Client: How does an antibody grip a surface where acidic and basic side chains sit side by side, so that a charge attracted to one may be repelled by its neighbour? The target is the putative 6-carboxy-5,6,7,8-tetrahydropterin synthase (QueD) of Pyrococcus abyssi.

Target sequence: MKRVVSIKRRIYWTKEFDSSHFLELEYESKCRRLHGHTYRVEVEIEGEPNEHGMIFDFNHLSELIKTLDHKVIVSEKWVRYEEGYVLIEKNDKLLKLPRSEVVVIDKPNVTAEYIAEWISERILENAGENVREIRVRVWEDPRSYAEITLTLKPQGS

Starting antibody Fv: VH: QVQLVESGGGVVQPGRSLRLSCTASGFTFSSYRMHWVRQAPAKGLEWVATISYDGSNKQYADSVKGRFTFSRDNSQDTLYLQLNSLRPEDTAVYYCAKVYYSGTWYFDYWGQGTMVTVSS VL: AIRMTQSPSSFSASTGDRVTITCRASQGISSYVAWYQQKSGKAPKFLIYKASTLQSGVPSRFSGSGSGTDFTLTINSLQSEDFATYYCQQYYSYPLTFGQGTRVEIT

This is the structural model for those sequences.
Amino acid sequence: MKRVVSIKRRIYWTKEFDSSHFLELEYESKCRRLHGHTYRVEVEIEGEPNEHGMIFDFNHLSELIKTLDHKVIVSEKWVRYEEGYVLIEKNDKLLKLPRSEVVVIDKPNVTAEYIAEWISERILENAGENVREIRVRVWEDPRSYAEITLTLKPQGS
Amino acid sequence: QVQLVESGGGVVQPGRSLRLSCTASGFTFSSYRMHWVRQAPAKGLEWVATISYDGSNKQYADSVKGRFTFSRDNSQDTLYLQLNSLRPEDTAVYYCAKVYYSGTWYFDYWGQGTMVTVSS
Amino acid sequence: AIRMTQSPSSFSASTGDRVTITCRASQGISSYVAWYQQKSGKAPKFLIYKASTLQSGVPSRFSGSGSGTDFTLTINSLQSEDFATYYCQQYYSYPLTFGQGTRVEIT
């Protein structure tokens, strides 16, 4: 310890989930069609151990990703609700699905970037004052990802 | 840590107006649908209004429709509720509240509330 | 609007008791029910969503059940901090509506 200048602590967690989506694009693209991915989420959190010796509870991450798994992910901009169903109207589609099969995200589109942002925001709301940084990567395939990094301001300073 | 802080309550005469505010911290405010819920003294909870993450979609309880206007300023992480043509039955503690995400219209975090009293 | 009717309106109990609060919806609402605890002078505290799923940090002595029109909140061994008013809320459709509340009091 005498020769240590500082200590940085970081945790890493990853999980895959299967979801379907489509993109709102003003130009023709295959991505405008309903299609699926096996997404991979990587989460890194930097901070100090809390009163339980954890920077962040991995069980919260597991439960969060379960909400996306085997679901259709859509933008809040495209939906109406009818009696326990979600009606999705966009790109010449009209879908009526049970609410339990759909995740409606508060984003204008369902890109890997917005999925990563959405995940990072749910992590943030469960992060204590001991957390300094949240990093989320969302892979749509083995070669490409989108990354969001949240740098947190210390509370009370 | 999620915090919601209401302000702007007070005592006013019937027919007058008030503007309530709610400031948010500890989450990405611009990515969440928000609500107002009120509670008359010694009574139950009544949902008042909802606003989408970008402010483009709003809905109101019938009891306040046409008199109350919900808005948000995402650059200041602040909600506003304009209370016009106030009536004695609008007397309540007003809470702002958030949902976990759209379609999950249960309120996982609440502010402390601000009291509005409408009396002659 | 979907009417939520709680029973009983109030309930006297001792620590260690099993407390059961019921909530009935005026139409089928699947499992789109949440439960809240409110202590005097405080904001409501979120307990349960989707009729039976406990929010993180809620003690395991709380449980919820039901689907359709009939829902139940149970406290299996009442603690001193559990004396409060409890509300059910439907989130099946707008307008969102709450039960009138059930006050759990010390005997």

Consultant: Every structure and outcome here is a computational prediction, with no assay behind it. Numbering is sequential along each chain; H: and L: mark the binder's heavy and light chains, and unprefixed residues are the target's. Initially, CDR-H1 faces Glu121, CDR-H2 meets Glu76 and Lys77, and CDR-H3 shares Arg99 with the light chain.

Client: What happens to binding with H:Thr104→Glu/H:Tyr106→Phe?

Consultant: It likely goes up slightly, making this the current lead. Neither CDR-H3 position starts with a steady contact. H:Glu104 now grazes Arg99, H:Phe106 stays clear, and L:Tyr92 gains a hydrogen bond to the Gly84 backbone. Charge attraction may help, but this design cannot separate the changes.

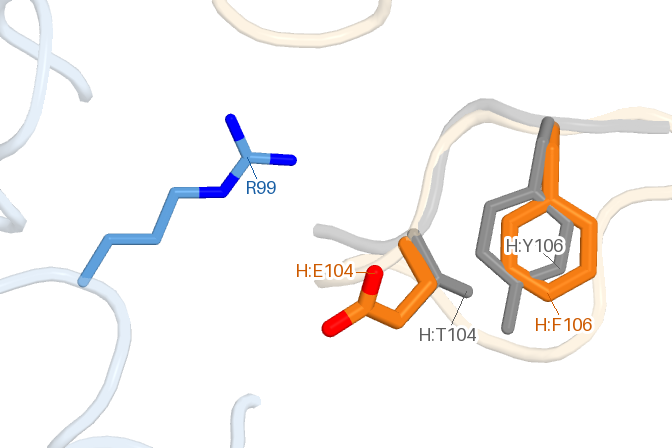
H:Thr104→Glu/H:Tyr106→Phe with Arg99, showing old side chains in gray, new ones in orange and the target in blue. Dashes in these pictures mark polar contacts in a single prediction; only those that persist from model to model count as bonds in the text.

Client: Could H:Thr28→Ser/H:Phe106→Tyr cost the binder some grip?

Consultant: No, the predicted grip stays about the same, and the current lead stands. In CDR-H1, serine rests against Glu121 as threonine does and adds a hydrogen bond, perhaps merely replacing one to water. H:106 still makes no lasting contact.

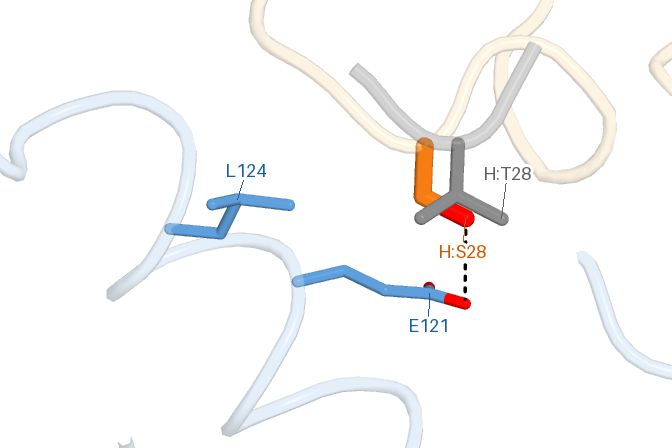
H:Thr28→Ser with Glu121 and Leu124.

Client: Does H:Asn57→Tyr/H:Phe106→Tyr tighten or loosen the modelled complex?

Consultant: It tightens it slightly. Neither H:57, in CDR-H2, nor H:106 engages the target steadily before or after, and H:Tyr101 loses its packing against Val103, so the contacts do not explain the gain. This becomes the current lead, carrying H:Tyr57 and H:Glu104 with H:Tyr106 restored.

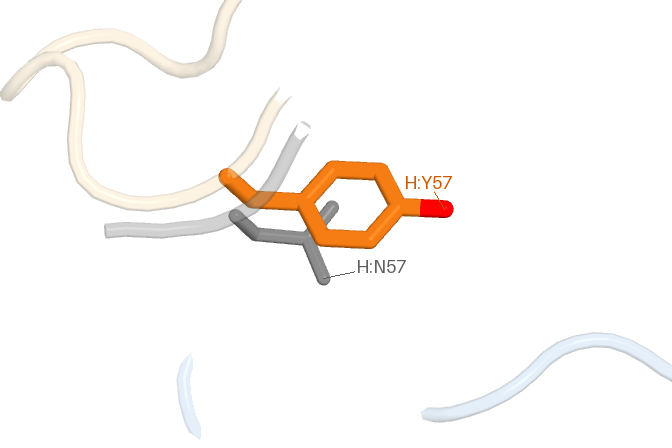
H:Asn57→Tyr, with no target residue near enough to draw.

Client: Would H:Thr50→Val/H:Tyr57→Asn/H:Gln59→Tyr make the binder better?

Consultant: Probably not; it looks worse and is set aside. These CDR-H2 positions lack stable contacts beforehand, and afterwards only H:Asn57 brushes Glu76. Contacts gained elsewhere, including H:Lys98 packing against Glu125, leave the decline unexplained.

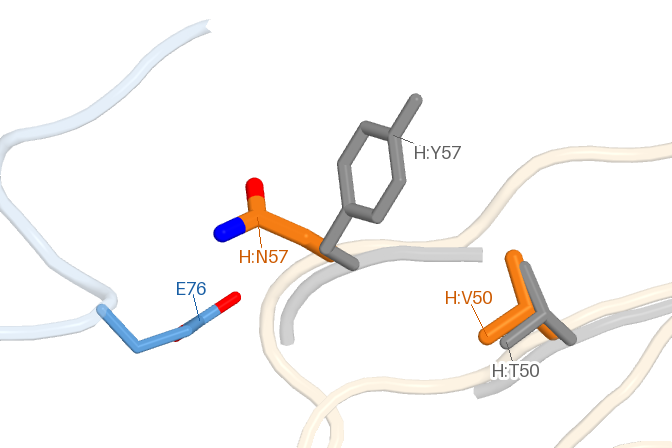
H:Tyr57→Asn/H:Thr50→Val with Glu76.

Client: Tell me whether H:Tyr53→Ser/H:Tyr57→Asn improves affinity.

Consultant: No, predicted affinity probably drops, so the current lead stays. The H:Tyr53 ring in CDR-H2 lies across Glu76, Lys77, Asp106 and Lys107. Serine trades that coverage for hydrogen bonds to Glu76 alone, and H:Ser56 loses its bond to Lys77. H:57 has no steady partner either way. The missing ring is a plausible cause, though not an isolated one.

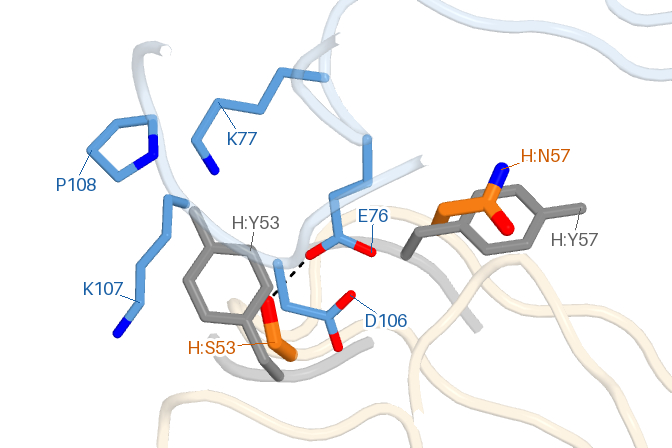
H:Tyr53→Ser/H:Tyr57→Asn with Glu76, Lys77, Asp106 and Lys107.

Client: Does H:Ser56→Asp/H:Tyr57→Asn bring stronger binding than the current lead's?

Consultant: Yes, slightly stronger binding is predicted. At H:56 in CDR-H2, a hydrogen bond to Lys77 becomes a salt bridge, giving that lysine a second acidic partner beside H:Asp54. That may explain the gain, since H:57 remains unengaged. The current lead now differs from the start by H:Asp56 and H:Glu104.

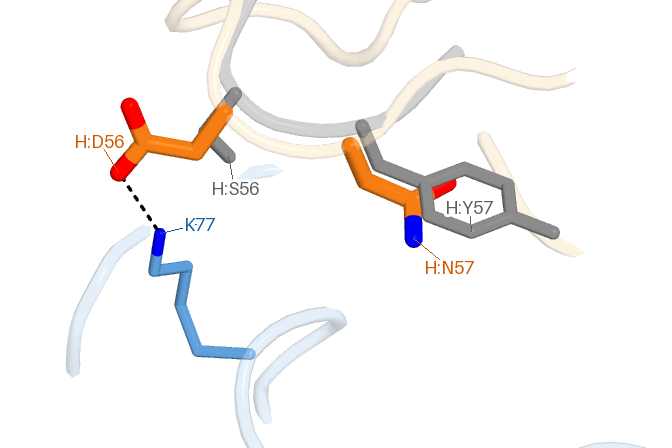
H:Ser56→Asp/H:Tyr57→Asn with Lys77.

Client: What happens to binding with H:Asp56→Ser/L:Tyr91→His?

Consultant: It likely stays put, and neither change is kept. The Lys77 salt bridge reverts to a hydrogen bond. In CDR-L3, L:91 holds Arg99 through its backbone, which histidine supplies just as tyrosine does.

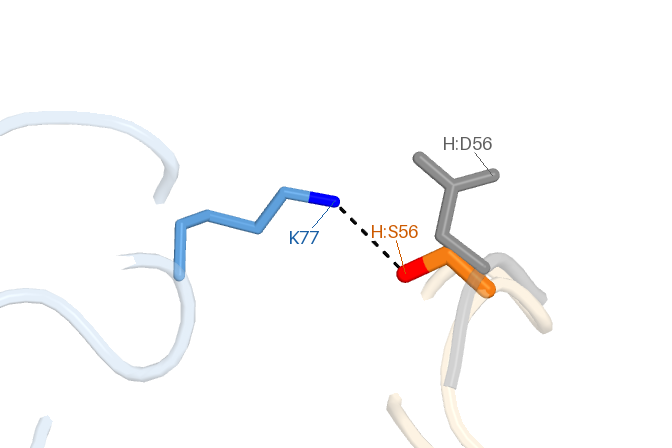
H:Asp56→Ser with Lys77.

Client: Could H:Asp56→Ser/H:Gly103→Asn/L:Gln27→Lys weaken the grip?

Consultant: No, the computed grip is much as before, leaving the current lead in place. H:Asn103 in CDR-H3 keeps glycine's backbone bond to Arg99, adds packing against Tyr81 and Val104, and bonds to the Val102 backbone. L:Lys27 in CDR-L1 turns a glancing contact with Glu83 into a salt bridge. However, H:Ser56 scarcely reaches Lys77, and H:Ser102 loses its backbone bond to Asp106. Gains and losses may cancel.

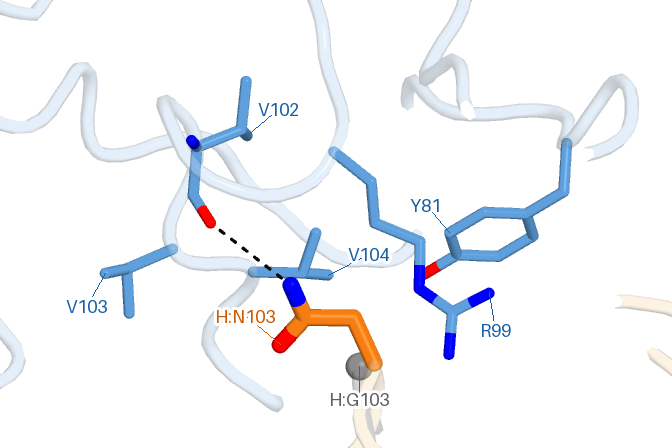
H:Gly103→Asn with Tyr81, Arg99, Val102 and Val104.

Client: In the model, does H:Tyr53→Trp/H:Asp56→Ser tighten or loosen the complex?

Consultant: Neither appreciably, so the current lead remains. Tryptophan covers the same residues as tyrosine, extends to Pro108 and hydrogen-bonds to Glu76, while H:56 exchanges its salt bridge for a hydrogen bond. This patch seems to accept either aromatic side chain.

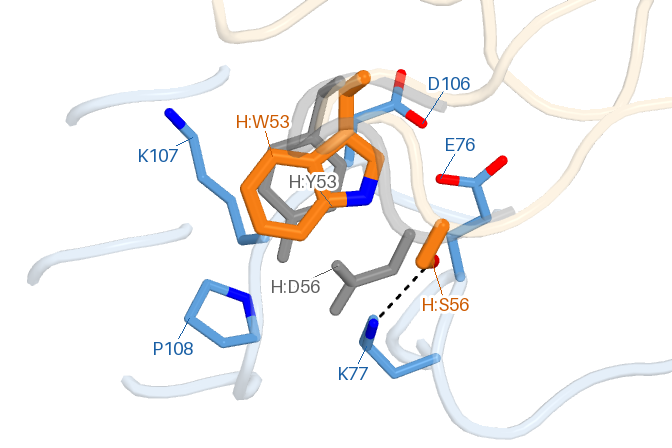
H:Tyr53→Trp/H:Asp56→Ser with Glu76, Lys77, Asp106, Lys107 and Pro108.

Client: Would H:Asp56→Ser/H:Trp105→Ser make a better binder?

Consultant: Probably not; it looks far worse and is dropped. In the current lead, H:Trp105 of CDR-H3 lies against Tyr81 and Arg99, both natural partners for an indole ring. The new design has no reliable placement on the target, so its contacts are unknown. Because other designs tolerate H:Ser56, losing the tryptophan is the likelier cause.

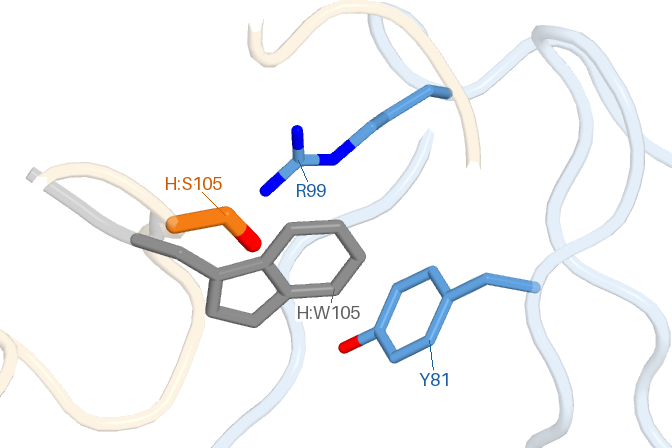
H:Trp105→Ser with Tyr81 and Arg99.

Client: Tell me whether affinity improves with H:Phe27→Tyr/H:Asp56→Ser.

Consultant: No, expected affinity is about steady, and the current lead holds. In CDR-H1, phenylalanine skims Leu124 and Glu125, and tyrosine skims only Leu124, its hydroxyl finding no target partner. H:Ser56 hardly meets Lys77, suggesting that the lost salt bridge is a modest contributor.

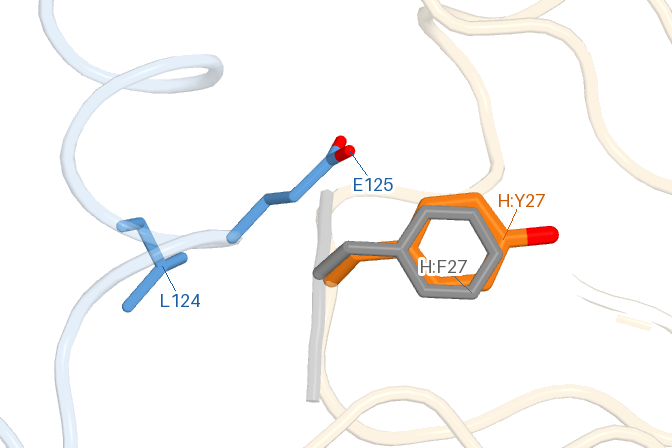
H:Phe27→Tyr with Leu124 and Glu125.

Client: Does H:Thr28→Val/H:Asn57→Lys bind more strongly than the current lead?

Consultant: Yes, slightly, by prediction, and both changes join the current lead. Valine sits against Glu121 much as the similarly shaped threonine does. Where asparagine has no steady contact, H:Lys57 lies along Glu76, forms a salt bridge with it and hydrogen-bonds to the backbones of Glu76 and Val79. Lysine's reach and charge plausibly help, although valine may contribute.

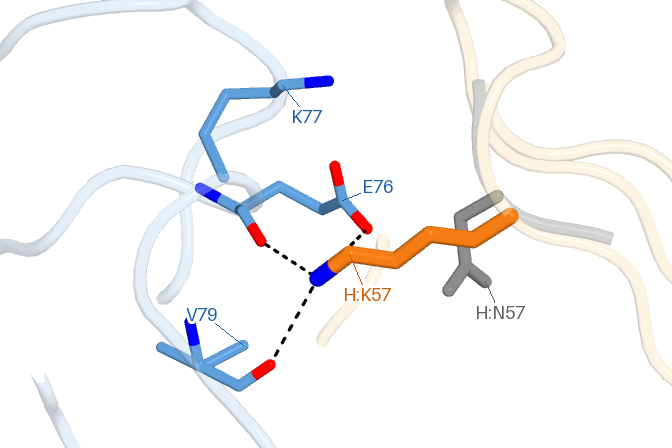
H:Asn57→Lys with Glu76, Lys77 and Val79.

Client: What happens to binding with H:Ser31→Lys?

Consultant: It likely falls sharply, so the change is not kept. This small CDR-H1 serine hydrogen-bonds to both Lys107 and Glu121. Lysine loses both bonds, merely leans on Glu121 and puts a positive charge near Lys107; H:Tyr53 also loses its packing against Glu76. Repulsion and lost bonds probably act together.

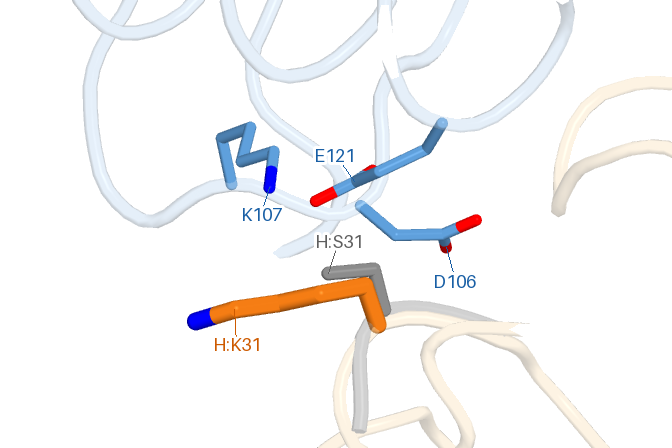
H:Ser31→Lys with Asp106, Lys107 and Glu121.

Client: Could H:Val28→Lys/H:Ser31→Lys/H:Lys98→Asn cost some grip?

Consultant: Yes, the predicted grip loosens greatly. The replaced residues supply packing against Glu121, hydrogen bonds to Lys107 and Glu121, and a CDR-H3 salt bridge to Glu125, respectively. The new complex is too uncertain to read contacts from. H:Lys31 is very damaging alone, so the other changes cannot be judged.

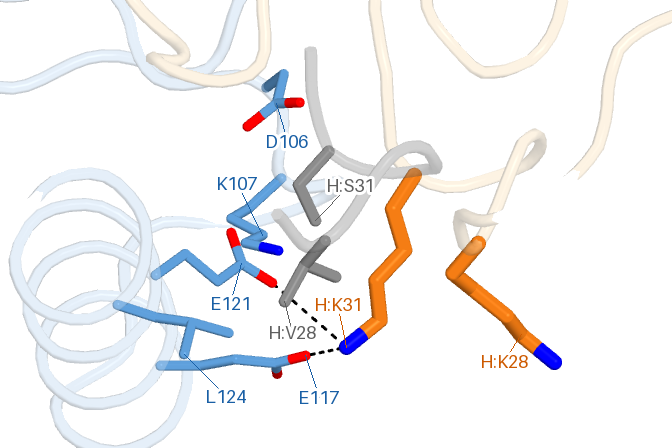
H:Ser31→Lys/H:Val28→Lys with Lys107, Glu117, Glu121 and Leu124.

Client: Which design is best overall?

Consultant: The one carrying H:Thr28→Val/H:Ser56→Asp/H:Asn57→Lys/H:Thr104→Glu. Its slight steps add up to far better predicted binding than the start, with a confidently modelled interface.

Final sequence: VH: QVQLVESGGGVVQPGRSLRLSCTASGFVFSSYRMHWVRQAPAKGLEWVATISYDGDKKQYADSVKGRFTFSRDNSQDTLYLQLNSLRPEDTAVYYCAKVYYSGEWYFDYWGQGTMVTVSS VL: AIRMTQSPSSFSASTGDRVTITCRASQGISSYVAWYQQKSGKAPKFLIYKASTLQSGVPSRFSGSGSGTDFTLTINSLQSEDFATYYCQQYYSYPLTFGQGTRVEIT

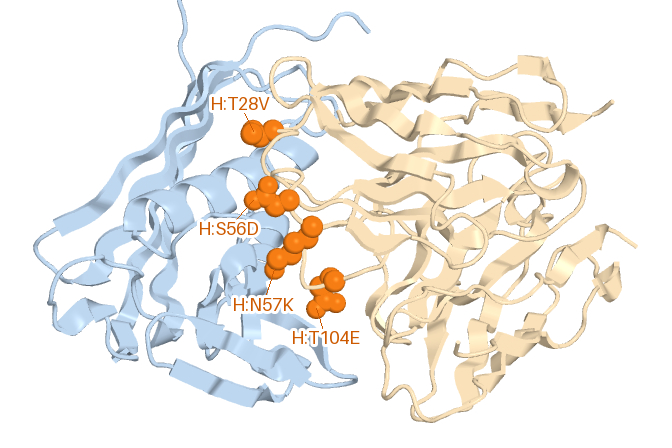
The final complex, with the target pale blue, the binder pale orange and side chains that differ from the start as orange spheres.

Client: What does this target want from a binder?

Consultant: The predictions favor broad aromatic side chains over its charged surface: tryptophan at H:105 against Tyr81 and Arg99, and tyrosine or tryptophan at H:53. They also favor a small, neutral hydrogen-bonding residue at H:31, between Lys107 and Glu121. Matched charges accompany smaller gains, always alongside other changes: H:Asp56 for Lys77, H:Lys57 for Glu76 and perhaps H:Glu104 near Arg99.

The best model also retains H:Arg33 against Glu76, H:Lys98 against Glu125, H:Tyr32 and H:Tyr100 on Arg122, and light-chain tyrosines around Arg99. The predictions argue against lysine at H:31, against shrinking H:Trp105 or, less certainly, H:Tyr53 to serine, and against assuming that extra contacts mean tighter binding.